A minibinder for DNA polymerase III subunit beta

An arginine on a loop marked one edge of our site, beside a patch of leucines and isoleucine bordered by acidic side chains. The target was DNA polymerase III subunit beta from Candidatus Viridilinea mediisalina, possibly just one domain of it.

The target sequence was: MATKPSLETIILRLQQLMPEIISEYSVKKIFVFGSYARHEQRDDSDLDLLVTFYTKPGLLKYIALEQYLSDMLGIPVDLVMESALRPEVATHVYADLIHV

The starting binder, 89 residues long, was: PSEGELRELIRELVDRLRRDGEYWFADQFQEDLDEAEDEDDALAILYIMGKVARQLPAIAPIVDPWRKSKKAKRAFKEYLRKWLREQRR

A model of the two together, with the target as the first chain:
């Protein structure tokens, strides 16, 4: 019987993946936010990740990163660029952040 | 929908993004549309729009159903694989 990984396990896995995602995708920082950060996730919850880049990738490379993280973590990832946050939603996103 | 109808839908969605000030996404999707070769490429683009719809409220109600389309998901996976192979040249 498969179980969903805990937030602690997700963060550990992300930390292990960081060297590759930094080198291949120019990632600067990743944060967990949303239901996982608030410990309110359900079985059907996506993992919300906020990302910043040293150099912003093209769309397909960005989508490839999202898919890679989903595959490696075994959870659907919803990757959000900090530069794409609208001001009206940014406040509540920043309130929840857990730095990876 | 036909390839032509899918292309027209994508073009309208790109126009909506530009009107909403989402220039980076609009430019990216326009580039993908310009390079699209067939119906499957158009389906892949719509699927991608659905994947990022949360960041794009101007089009989200229209594209959310494509996120659940099995046909579009298959097209997306092949589209991404083709793109990844091209990056290894």
């Amino acid at each position: 019987m498969a179980t969903k990984p805990s937030l602690e396990t997700i963060i550990l896995r992300l930390q292990q993946l960081m060297p590759e995602i930094i080198s291949e995708y120019s990632v600067k920082k990743i944060f967990v936010f949303g239901s996982y950060a608030r410990h309110e996730q359900r079985d059907d919850s996506d993992l919300d990740l906020l990302v910043t880049f040293y150099t912003k990738p093209g769309l397909l490379k960005y989508i490839a990163l999202e898919q890679y993280l989903s595959d490696m973590l075994g959870i659907p990832v919803d990757l959000v660029m900090e530069s794409a946050l609208r001001p009206e939603v940014a406040t509540h996103v920043y309130a929840d952040l857990i730095h990876v | 929908p036909s390839e032509g109808e899918l292309r027209e839908l994508i073009r309208e969605l790109v126009d909506r993004l530009r009107r909403d000030g989402e220039y980076w996404f609009a430019d990216q999707f326009q580039e993908d549309l310009d390079e699209a070769e067939d119906e499957d490429d158009a389906l892949a683009i719509l699927y991608i729009m659905g994947k990022v719809a949360r960041q794009l409220p101007a089009i989200a109600p229209i594209v959310d159903p494509w996120r659940k389309s099995k046909k579009a998901k298959r097209a997306f996976k092949e589209y991404l694989r083709k793109w990844l192979r091209e990056q290894r040249r």

Nothing here was measured; every structure and binding effect was a computational prediction. Each candidate was built from, and compared with, the best design so far, which we will call the parent sequence. Changes always refer to the binder.

We began with Glu22Leu, Val52Pro and Tyr79Asp. Loop residue Glu22 had formed a salt bridge with target Arg86, Val52 in helix 3 had grazed target Tyr62 and Ile63, and Tyr79 in helix 5 had rested on target Leu60. Predicted binding was greatly diminished. No reliable arrangement of the complex emerged, so we could only suspect the helix-breaking proline, the charge beside a leucine, or the missing salt bridge.

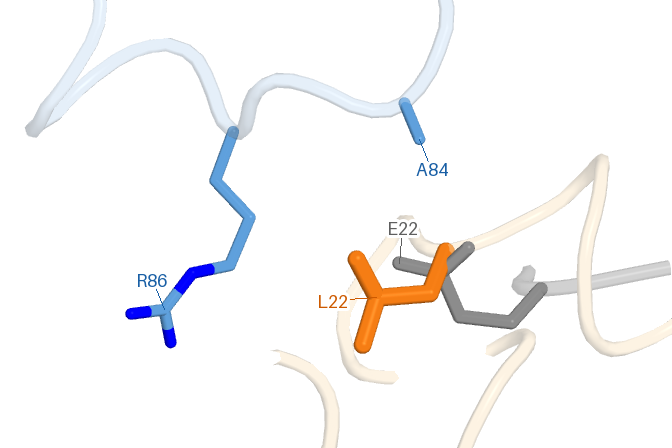
Glu22Leu near target Ala84 and Arg86, with the old side chain gray, the new one orange and target residues blue. Here and below, any dashes link polar atoms that lie close in one sampled model; the text follows the consensus of the predictions, so the two can differ.

The next candidate paired Glu22Trp with Pro57Leu, replacing two loop residues that both contacted target Arg86. The predicted verdict was strongly unfavorable. Trp22 lay against target Ala84 and Arg86, and Leu57 also reached that arginine. Perhaps bulk suited this edge poorly, or the loop needed proline's rigidity.

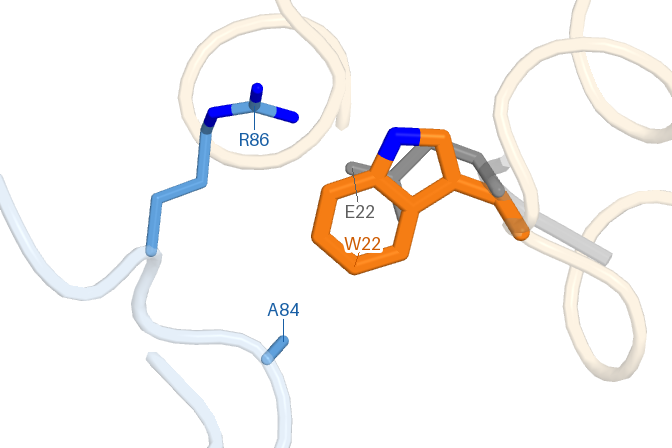
Glu22Trp beside target Ala84 and Arg86.

Then came Asp20Glu and Lys51His. Asp20 in helix 1 had paired with target Arg86, and Lys51 in helix 3 with target Glu66. This variant lost much of its predicted affinity. Glu20 made no lasting contact, while His51 touched target Ile63 and hydrogen-bonded to Glu66. Losing two salt bridges together may have been costly, and several other contacts also disappeared.

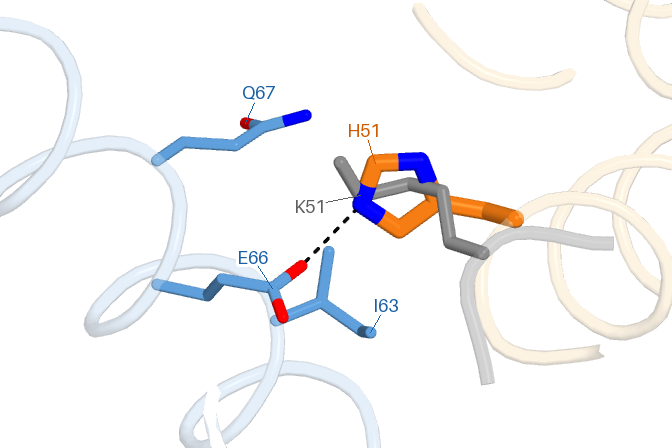
Lys51His with target Ile63, Glu66 and Gln67.

Tyr23Asp in helix 2 and Asp38Asn in a loop replaced residues with no regular target contact. Together they were a neutral change for modelled binding. The replacements stayed clear of the target too, which probably explained the tolerance.

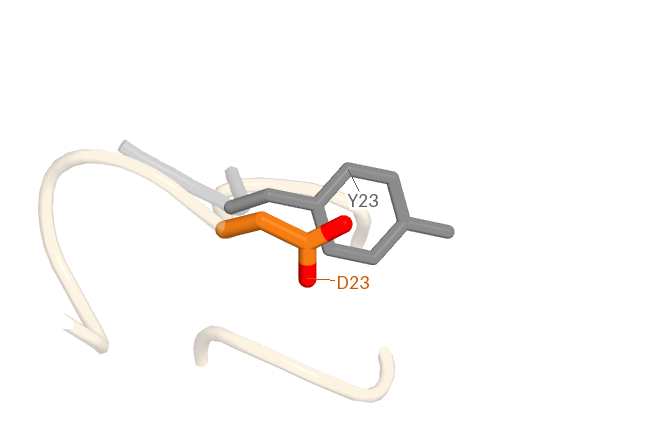
Tyr23Asp, with no target residue near enough to draw.

Lys51Leu and Arg67Lys altered the partners of target Glu66 and Asp46, the latter salt bridge coming from helix 4. The binding outlook was computed to be neutral. Leu51 only brushed target Ile63, Glu66 and Gln67, and Lys67 held no contact. Apparently neither salt bridge was indispensable. The starting design remained the parent sequence.

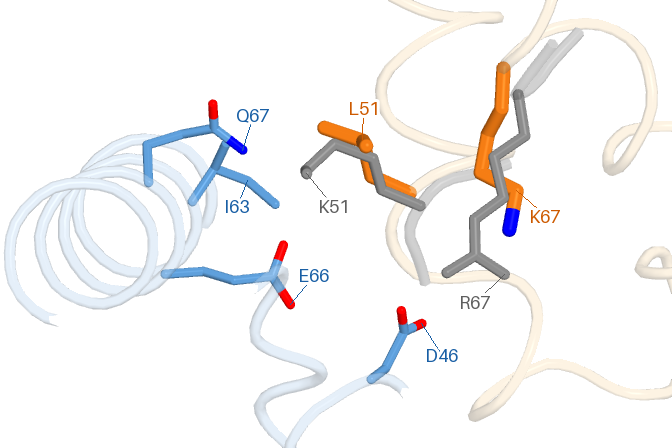
Lys51Leu and Arg67Lys with target Asp46, Ile63, Glu66 and Gln67.

Another candidate combined Asp32Val in helix 2 with Lys82Arg and Leu84Lys in helix 5. Asp32 had skimmed target Leu59 and Leu60, Lys82 had no steady partner, and Leu84 had grazed target Ala64. It was predicted to be a stronger binder than its parent. Val32 lightly touched Leu59, Arg82 stayed free, and Lys84 still grazed Ala64. Removing a charge beside two leucines plausibly helped, although no change was tested alone. All three entered the parent sequence.

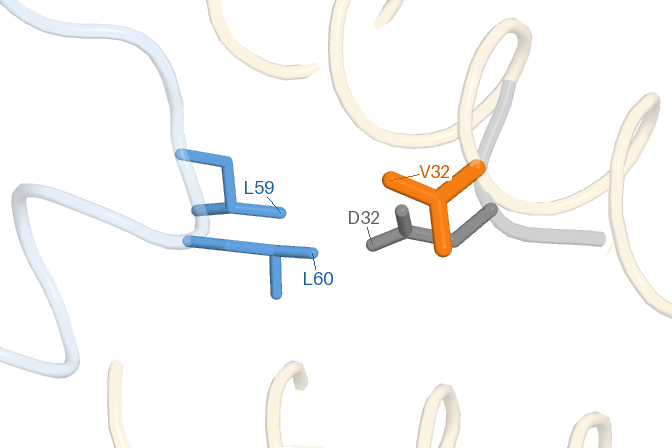
Asp32Val beside target Leu59 and Leu60.

Next we examined Gln28Ser with Lys51His. Gln28 in helix 2 had lain against target Gly58 and Leu59, hydrogen-bonding to the leucine's backbone, while Lys51 paired with target Glu66. Modelled binding was diminished. Ser28 kept only the packing against Leu59, probably being too short for the hydrogen bond. His51 hydrogen-bonded to target Glu66 and Gln67, and either change could have been responsible.

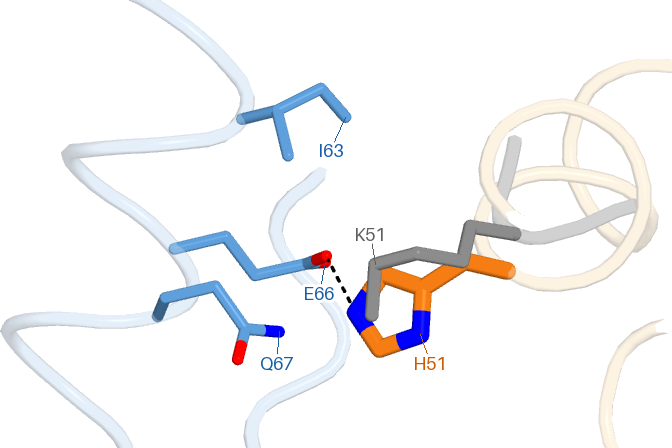
Lys51His facing target Ile63, Glu66 and Gln67.

Asp20Glu returned alongside Tyr79His and Leu80Ile. The original residues had contacted target Arg86, Leu60 and Ala64, respectively. The computed verdict was neutral. Glu20 again lost its salt bridge, while His79 and Ile80 both leaned on Leu60, apparently keeping it covered. This cast more suspicion on His51 in the earlier pairing with Glu20, though the parent differed.

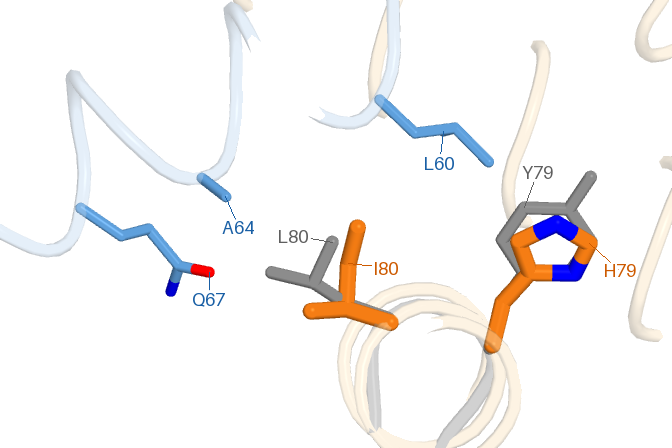
Leu80Ile and Tyr79His with target Leu60, Ala64 and Gln67.

Lys51Asn and Trp83Ile replaced the partner of target Glu66 and a helix 5 ring that covered target Leu60 and Lys61. The variant was predicted to lose affinity sharply. Asn51 scarcely reached Glu66, and Ile83 retained only Leu60. Since Leu51 had been tolerated without a salt bridge, losing tryptophan's broad surface was a plausible cause, but asparagine, a poor helix former, could have contributed.

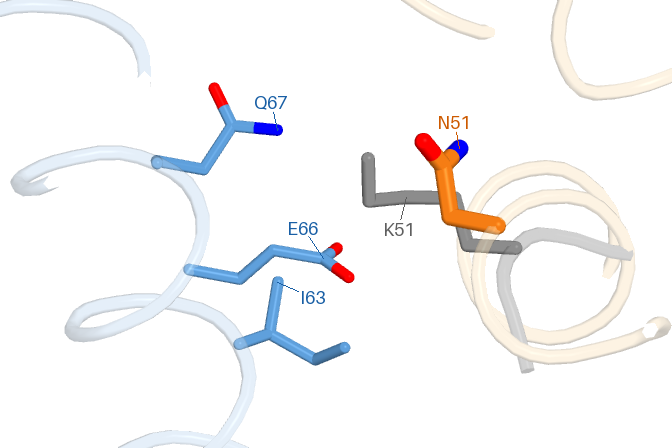
Lys51Asn near target Ile63, Glu66 and Gln67.

We then came to Val52Thr and Arg67Lys. Val52 had lightly touched target Tyr62 and Ile63, and Arg67 had no stable contact in this parent. The pair was neutral for predicted binding. Threonine, shaped much like valine, kept the same glancing contacts, and Lys67 merely brushed target Asp46, so little seemed to have changed locally.

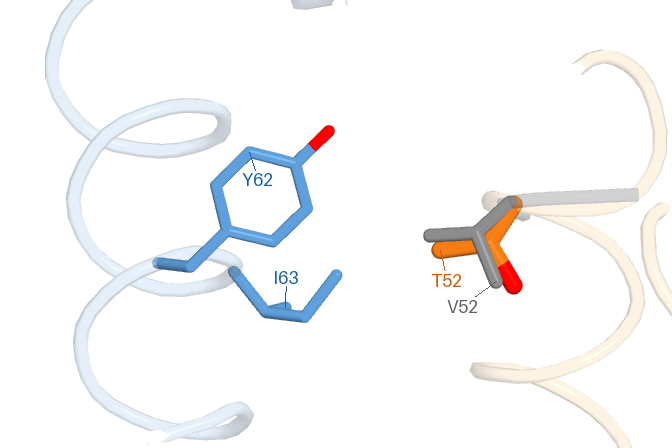
Val52Thr beside target Tyr62 and Ile63.

Glu22Ser, again with Arg67Lys, replaced a salt-bridge partner of target Arg86 and the unengaged helix 4 arginine. The predicted outlook was positive. Ser22 only grazed Arg86, and Lys67 remained free. However, binder Asp20 gained a hydrogen bond with Arg86 involving the backbone, and binder Phe25 shifted from target Met81 to Ala84. A small residue at 22 may have let this edge settle, as the larger leucine and tryptophan perhaps could not, though serine was never tested alone. Both changes joined the parent sequence.

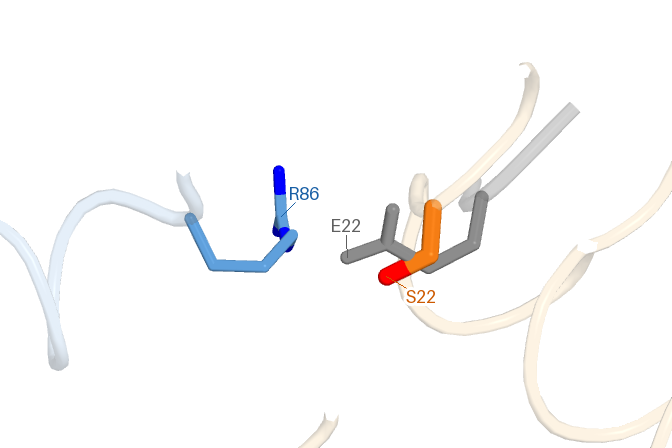
Glu22Ser next to target Arg86.

Asp20Ile, Phe29Ala and Gln55Arg followed. Asp20 had held target Arg86, and Phe29 in helix 2 had rested on target Leu59. Gln55 in helix 3 had packed against target Val80 and hydrogen-bonded to target Tyr62 and the backbone of Leu79 and Met81. The candidate was modelled as a far weaker binder. Ile20 and Ala29 lost contact, while Arg55 kept Val80 but traded the hydrogen bonds for salt bridges with target Asp48 and Asp78. Those new pairs apparently could not offset the combined losses.

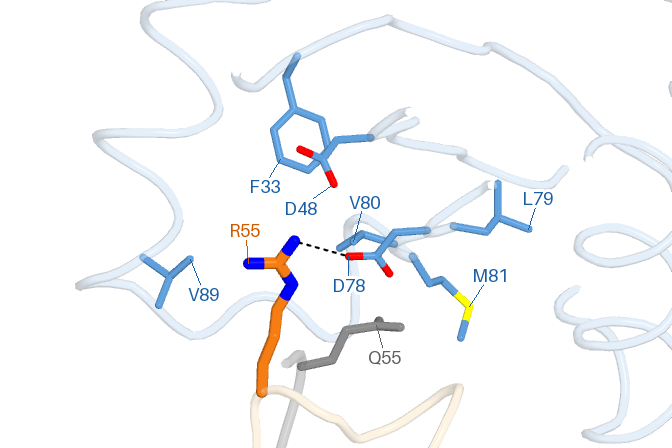
Gln55Arg among target Asp48, Asp78, Leu79, Val80 and Met81.

We next considered Arg54Lys and Tyr79Leu. Arg54 in helix 3 had bridged target Asp48 and Asp78, and Tyr79 had covered target Leu60. Predicted binding was essentially unaffected. Lys54 kept both salt bridges and Leu79 kept the packing, so each seemed an adequate substitute.

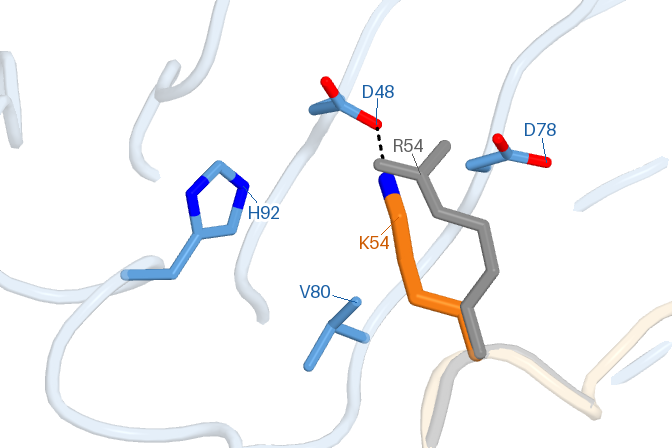
Arg54Lys with target Asp48, Asp78, Val80 and His92.

Leu13Asn, at a helix 1 position without target contacts, accompanied Arg54Met, at the partner of those same two aspartates. The modelled verdict was neutral. Asn13 stayed off the interface, and Met54 lay against target Asp78 without either salt bridge. The charge thus appeared optional, perhaps because pairing barely repaid the cost of shedding water.

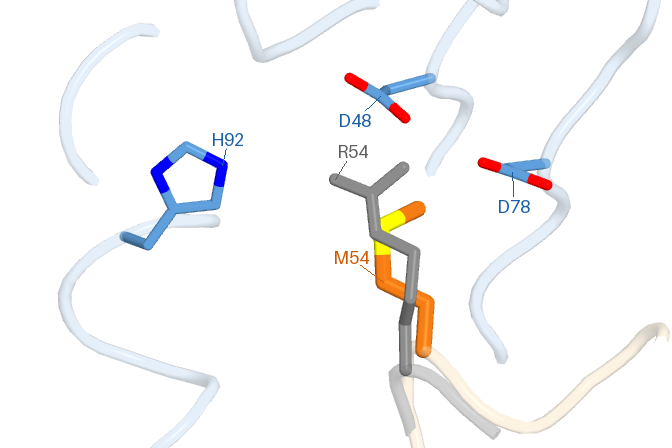
Arg54Met near target Asp48, Asp78 and His92.

Gln55Ala and Pro57Asp replaced the glutamine bonded to target Tyr62, Leu79 and Met81, and the proline now resting on target Glu88 and Val89. Expected affinity fell steeply. Ala55 only brushed target Ala84, Asp57 scarcely touched Val89, and binder Asp20 lost its backbone hydrogen bond with Arg86. Alanine could not supply glutamine's hydrogen bonds, and aspartate may have been repelled by Glu88.

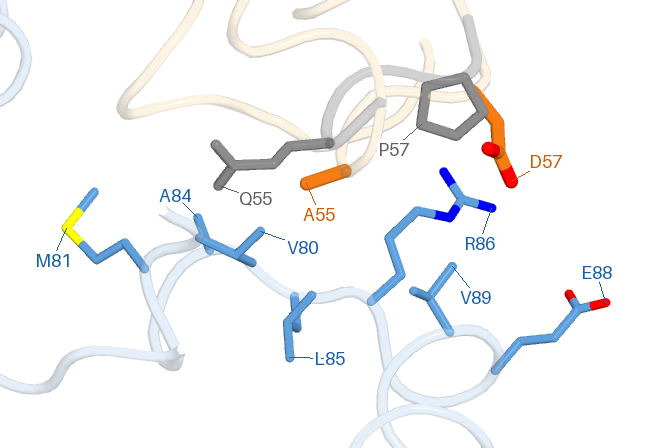
Gln55Ala and Pro57Asp with target Val80, Met81, Ala84, Arg86, Glu88 and Val89.

Leu80Thr and Arg89His altered a leucine that skimmed target Leu60 and Ala64, and the terminal arginine, which paired with target Glu24 but sat near target Lys61. They were a neutral change for predicted binding. Neither replacement kept a steady contact. Leu80 had probably contributed little, and removing Arg89 may have cancelled an attraction and a repulsion together.

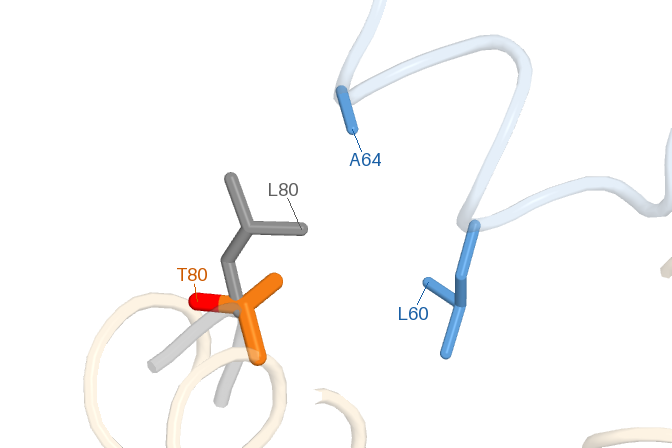
Leu80Thr near target Leu60 and Ala64.

The best design overall carried Glu22Ser, Asp32Val, Arg67Lys, Lys82Arg and Leu84Lys. Its interface was modelled with confidence, and its predicted binding was far better than that of the starting design.

Its sequence was: PSEGELRELIRELVDRLRRDGSYWFADQFQEVLDEAEDEDDALAILYIMGKVARQLPAIAPIVDPWKKSKKAKRAFKEYLRRWKREQRR

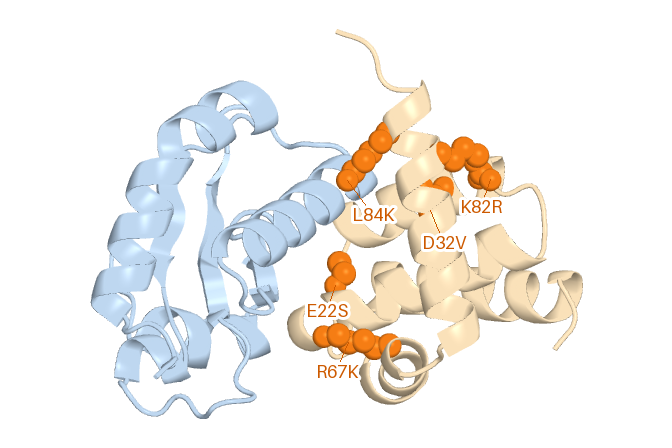
The whole final complex, with the target pale blue, the binder pale orange and side chains differing from the start as orange spheres.

So what did this target want? The predictions favored nonpolar cover for its hydrophobic helix: binder Phe29, Val32 and Ile48 on target Leu59, binder Ile48 and Phe76 on target Ile63, and binder Trp83 on target Leu60 and Lys61. Nearby, binder Trp24 spanned target residues including Tyr62 and Met81, though it was never varied. They also favored binder Gln28 and Gln55 for hydrogen bonds to the target backbone, proline at 57, and a small serine at 22 near target Arg86, which binder Asp20 held.

Salt bridges from binder positions 51, 54, 67 and 89 appeared dispensable, and position 79 accepted histidine or leucine. The predictions argued against bulky nonpolar residues at 22, histidine or asparagine at 51, proline at 52, aspartate at 79, shrinking 28, 29 or 83, and replacing Gln55 or Pro57. Each of these warnings came from changes made in combination, so each remained an inference.